Designing a minibinder against an archaeal S-adenosylmethionine decarboxylase

A surface that mixes charged and nonpolar side chains poses a chemical problem: any partner that covers it displaces water and must make up for the interactions lost. The target here, an archaeal S-adenosylmethionine decarboxylase proenzyme, presents such a surface at a mostly helical site. Every structure below is predicted, and every binding outcome is inferred from those models rather than measured.

Target sequence: MAKIAGTQILQKQVPRIVGKHVYGNMYELDERYIANLDYLTKLVVDSAKIGNMHIVELVTKKFSPYNGVEGGVSVIALIEESHIALHTWPESSYATLDIYSCGEASNPEVAFRYIISKIKPKRYKMFNADRSNI

Starting 74-residue minibinder: GNVSEKEFFDILVDKENQLDDAMLEGASAEEVLEMMKKFVKEQEKLAKGNPEMEKLLPTFREIWTDMIKSYAAQ

All edits are to the binder. Each mutant is made from the running best, initially the starting design, and compared with it.

What happens on changing Ser28 to Thr, in a loop with no stable target contact? The edit is predicted to be neutral, and the starting design stays. Threonine also makes no lasting contact, which probably explains why its extra methyl group matters little.

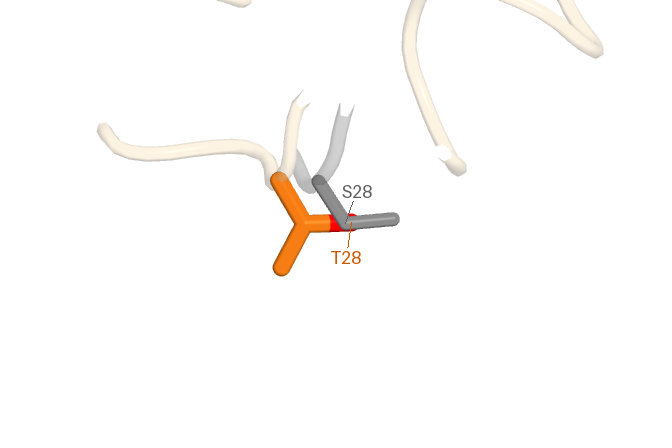
Ser28 to Thr, with the old side chain gray and the new one orange; target residues, blue in close-ups, are too distant to appear. Here and below, any dashes link polar atoms that lie close in one sampled model; the text counts only contacts that most of the models share.

How does a mutant combining Lys6 to Ser, Ile11 to Met, Glu16 to Asp and Thr59 to Val fare? In helix 1, Lys6 grazes target Arg113, Ile11 has no target partner, and Glu16 lies against and hydrogen-bonds to target Tyr114 while salt-bridging Lys118. Thr59, in helix 3, rests on target Lys49 and Ile50.

The modelled interaction gets stronger, and all four edits enter the running best. Asp16 keeps the hydrogen bond and salt bridge but leans on target Lys118, Val59 keeps threonine's partners, and Ser6 and Met11 make no lasting contact. Valine may suit the nonpolar target Ile50 better, though no edit is isolated.

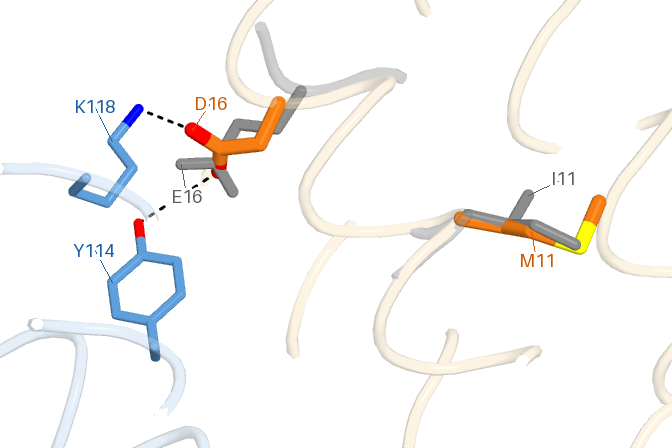
Glu16 to Asp and Ile11 to Met, with target Tyr114 and Lys118.

What follows from Ile63 to Lys, where helix 3 rests on target Asp46 and Ile50? This is predicted to weaken binding and is dropped. Lysine keeps those contacts, salt-bridges target Asp46 and meets Lys49, but approaches the like charge of target Lys42. Binder Val13 and Asn17 gain contact with target Lys118, while binder Val59 loses target Lys49. Repulsion and the cost of partly burying a charge plausibly outweigh the gains.

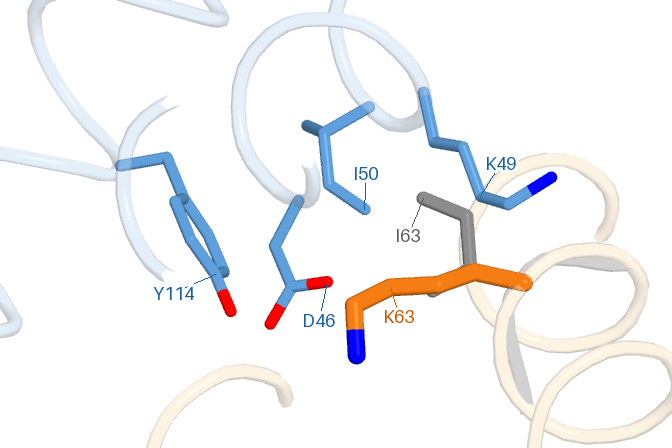
Ile63 to Lys, with the old binder overlaid on the new pose beside target Asp46, Lys49, Ile50 and Tyr114.

What about Gln18 to Lys, Phe39 to Tyr, Val59 to Thr and Glu62 to Asp? The first two have no target partner, Val59 sits against target Lys49 and Ile50, and Glu62 brushes that lysine. The mutant ranks far lower and is set aside. Thr59 keeps valine's partners, the other new residues make no lasting contact, and binder Ile63 gains target Lys49. A more polar residue 59 or a shorter acid at 62 could contribute.

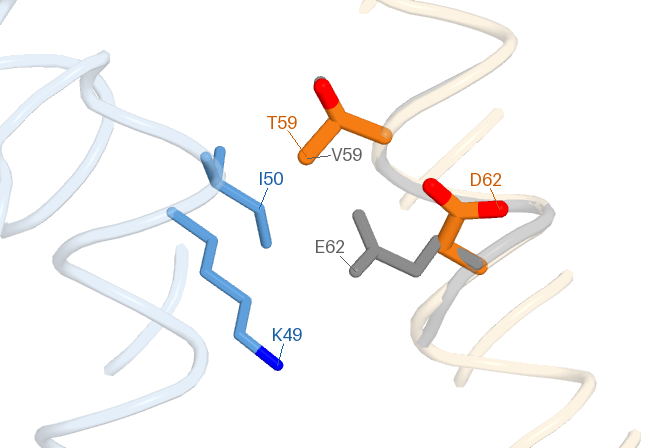
Val59 to Thr and Glu62 to Asp, with target Lys49 and Ile50.

How do Phe9 to Asn, Val59 to Phe, Phe60 to Tyr and Asp66 to Ala act together? On the target, Phe9 covers Val110, Arg113 and Tyr114; Val59 meets Lys49 and Ile50; Phe60 spans Ile50 and Tyr114; and Asp66 grazes Lys49. The combination is expected to hurt greatly and is discarded. No reliable bound arrangement emerges, perhaps because several nonpolar contact residues change in size or polarity at once.

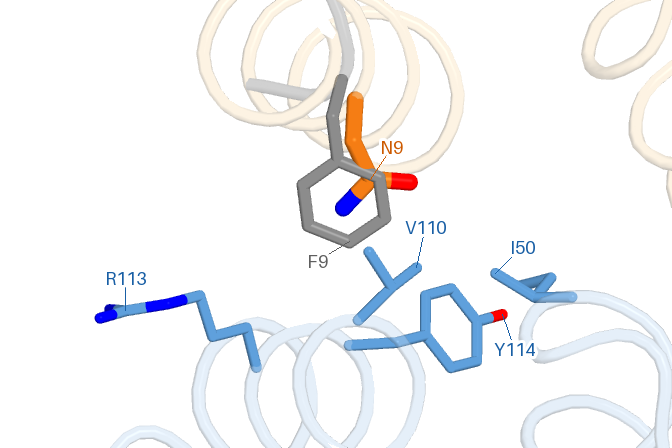
Phe9 to Asn, overlaid on the earlier pose beside target Ile50, Val110, Arg113 and Tyr114.

What does Glu62 to Arg do alone, where helix 3 lightly touches target Lys49? It is predicted to be strongly deleterious, so glutamate stays. Arginine finds no stable partner. Losing so faint a contact explains little, but reversing a charge near the target's lysine may turn attraction into repulsion.

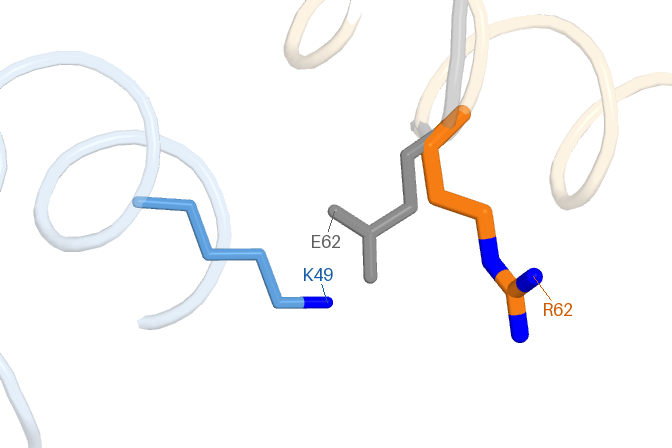
Glu62 to Arg, with target Lys49.

What is the effect of Asn17 to Glu, where helix 1 skims target Ser117, Lys118 and Lys120? The edit is predicted to strengthen binding and joins the running best. Glu17 forms a salt bridge with Lys120 in a target loop, probably supplying the charge and reach that asparagine lacks.

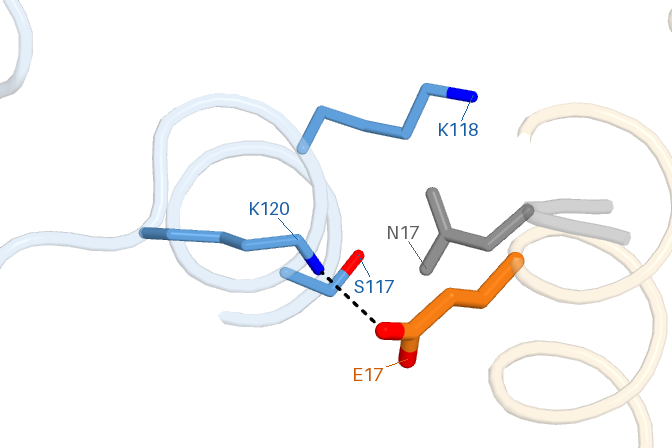
Asn17 to Glu, with target Ser117, Lys118 and Lys120.

How does Lys37 to Arg fare, at a helix 2 position with no target partner? It ranks about the same and is not kept. Arginine likewise stays out of the interface and preserves the charge, a likely reason for the similar result.

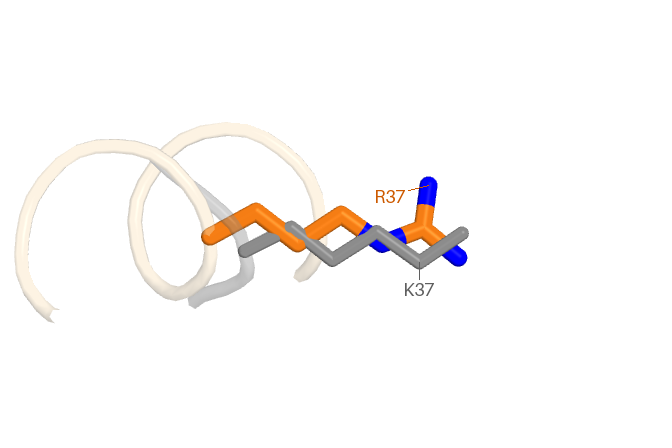
Lys37 to Arg, with no target residue near enough to draw.

What comes of Ala27 to Lys, in a loop without stable target contact? The modelled interaction gets much weaker, and alanine stays. The mutant cannot be placed reliably on the target. The contacts do not explain this, though altered loop shape or overall charge might.

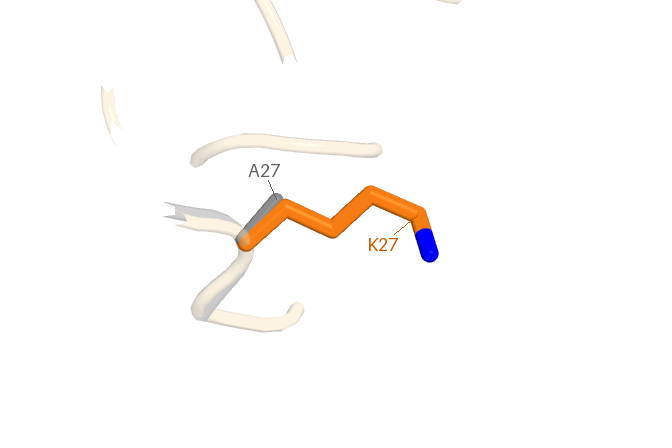
Ala27 to Lys, overlaid on the earlier pose, with no target residue near enough to draw.

What results from Asp16 to Glu, Glu17 to Asn, Glu34 to Ala and Lys69 to Arg? Asp16 and Glu17 salt-bridge target Lys118 and Lys120 respectively, while the others have no target partner. The set is expected to hurt and is dropped. Glu16 keeps its bridge and adds packing and a hydrogen bond to target Tyr114, and binder Val13 gains target Ser117. Asn17 only skims the surface, and Ala34 and Arg69 stay unengaged. The lost bridge to target Lys120 is a likely cause, given the earlier single edit at 17.

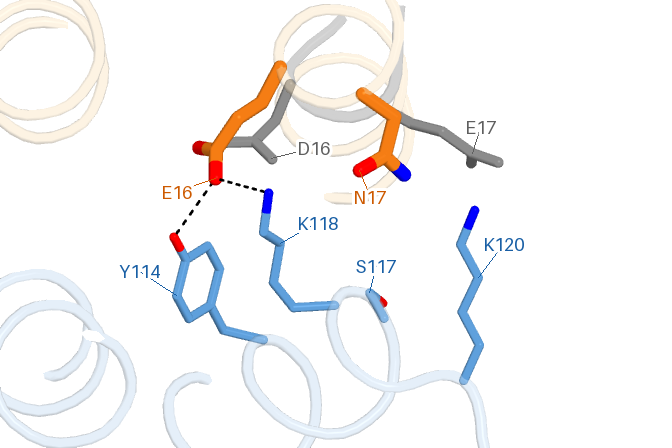
Asp16 to Glu and Glu17 to Asn, with target Tyr114, Ser117, Lys118 and Lys120.

What happens with Glu30 to Gly, at a helix 2 position outside the interface? The edit is predicted to be neutral, leaving the running best unchanged. Glycine makes no target contact either. A salt bridge appears between binder Asp10 and target Arg113, apparently without net benefit.

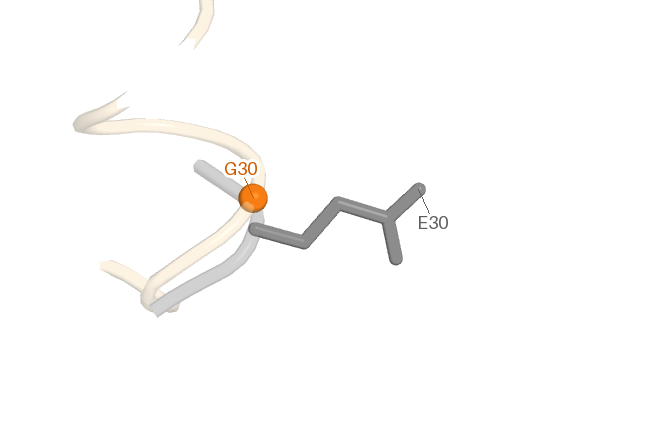
Glu30 to Gly, with no target residue near enough to draw.

How does a mutant with Phe9 to Gly, Glu17 to Asp, Val59 to Phe and Ile63 to Leu compare? On the target, Phe9 covers Val110, Arg113 and Tyr114; Glu17 pairs with Lys120; Val59 meets Lys49 and Ile50; and Ile63 meets Asp46 and Ile50. It ranks far lower and is discarded. Its placement is too uncertain to assign contacts. Losing the ring at 9, shortening the acid and reshaping helix 3's contact face could each contribute.

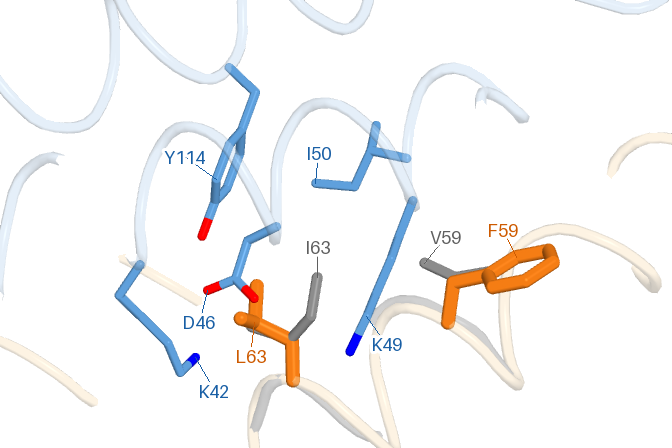
Ile63 to Leu and Val59 to Phe, overlaid on the earlier pose beside target Lys42, Asp46, Lys49, Ile50 and Tyr114.

What about Phe9 to Leu, Leu33 to Ile, Ala72 to Glu and Ala73 to Glu? Of these, only Phe9 engages the target, at Val110, Arg113 and Tyr114. The edits are predicted to weaken binding greatly, and none is kept. The model settles on no dependable complex. Leucine may be a poor substitute for a broad, flat ring, although the other edits could disturb the binder's fold.

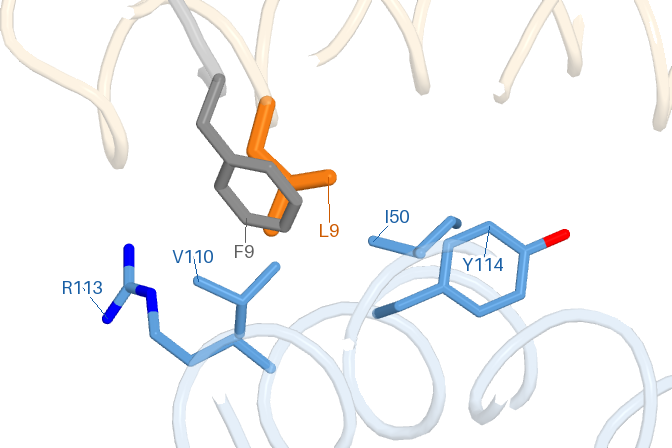
Phe9 to Leu, with target Ile50, Val110, Arg113 and Tyr114.

What follows from Phe9 to Met, Glu17 to Gln, Glu62 to Asn and Met67 to Ile? Phe9 lies on target Val110, Arg113 and Tyr114, Glu17 and Glu62 salt-bridge target Lys120 and Lys49 respectively, and Met67 grazes target Lys118. The combination is predicted to be strongly deleterious and is dropped. Met9 retains only target Val110, Gln17 brushes target Ser117 and Lys120, and Asn62 and Ile67 make no lasting contact. Reduced packing and lost charge pairs probably share the cost.

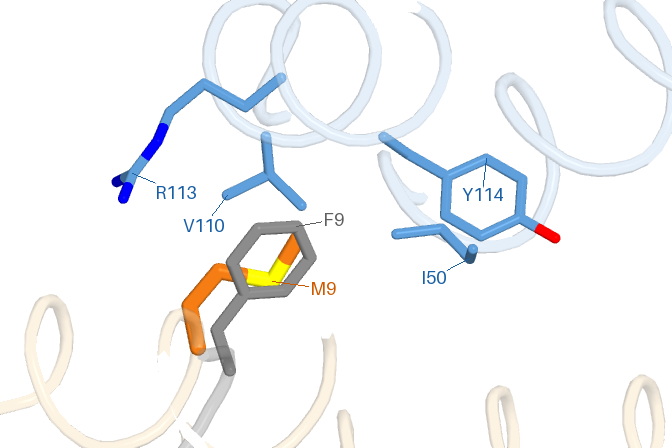
Phe9 to Met, with target Ile50, Val110, Arg113 and Tyr114.

How do Ser6 to Lys, Asp16 to Glu, Glu17 to Asn and Val59 to Thr fare together? Ser6 has no target partner, Asp16 and Glu17 pair with target Lys118 and Lys120, and Val59 rests on target Lys49 and Ile50.

The modelled interaction gets much weaker, so the running best stands. Lys6 is unengaged, Glu16 keeps its bridge and adds target Tyr114, Asn17 hydrogen-bonds to target Lys118, and Thr59 keeps valine's partners. Binder Val13 gains target Ser117, and binder Asp66 salt-bridges target Lys49. These gains seemingly cannot replace Glu17's bridge and Val59's nonpolar surface. Both mutants restoring Thr59 rank far lower, which supports valine without isolating it.

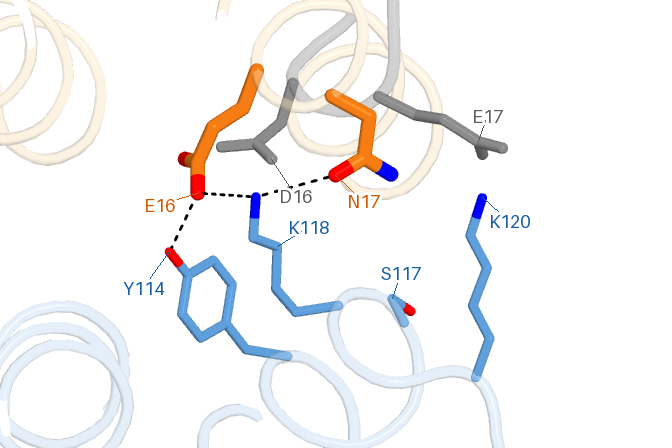
Asp16 to Glu and Glu17 to Asn, beside target Tyr114, Ser117, Lys118 and Lys120.

What does Glu17 to Tyr do, where glutamate salt-bridges target Lys120? It is expected to hurt greatly and is not kept. Tyrosine lies against target Ser117 and Lys120 and hydrogen-bonds to that serine's backbone. Binder Asp10 pairs with target Arg113, and binder Val13 meets target Ser117. Here charge appears to count for more than added contact, consistent with glutamate also outranking asparagine.

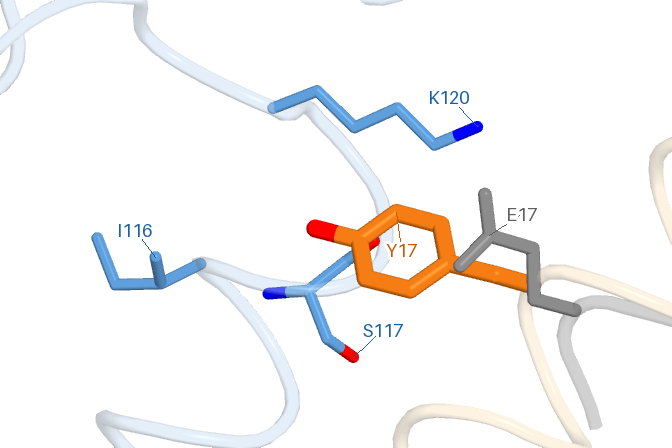
Glu17 to Tyr, with target Ile116, Ser117 and Lys120.

The overall best carries Lys6 to Ser, Ile11 to Met, Glu16 to Asp, Asn17 to Glu and Thr59 to Val. It ranks far higher than the start, and its interface is predicted with confidence.

Final sequence: GNVSESEFFDMLVDKDEQLDDAMLEGASAEEVLEMMKKFVKEQEKLAKGNPEMEKLLPVFREIWTDMIKSYAAQ

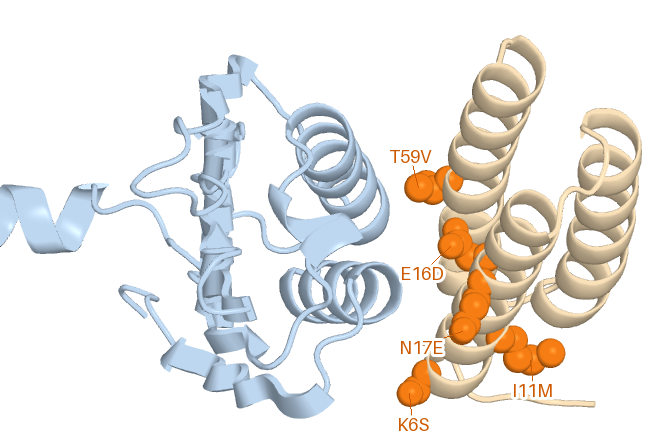
The final complex, with the target pale blue, the binder pale orange and side chains that differ from the start as orange spheres.

For this target, the predictions favor a nonpolar center bordered by acids. In the center, binder Phe9 covers target Val110, Arg113 and Tyr114, and binder Phe60 spans target Ile50 and Tyr114. The binder's aliphatic Leu56, Val59 and Ile63 gather around target Ile50. At the border, binder Asp16 and Asp20 pair with target Lys118, binder Glu17 with target Lys120, and binder Glu62 with target Lys49. Single edits give the clearest support for Glu17, Glu62 and Ile63.

The predictions disfavor positive charge at binder positions 62 and 63, neutral replacements for Glu17 and, for unclear reasons, lysine at 27. Every mutant that replaces Phe9 or Val59 also ranks far lower, though always alongside other edits. Extra contacts alone do not ensure stronger predicted binding: the models favor side chains whose charge and shape suit the patch they cover.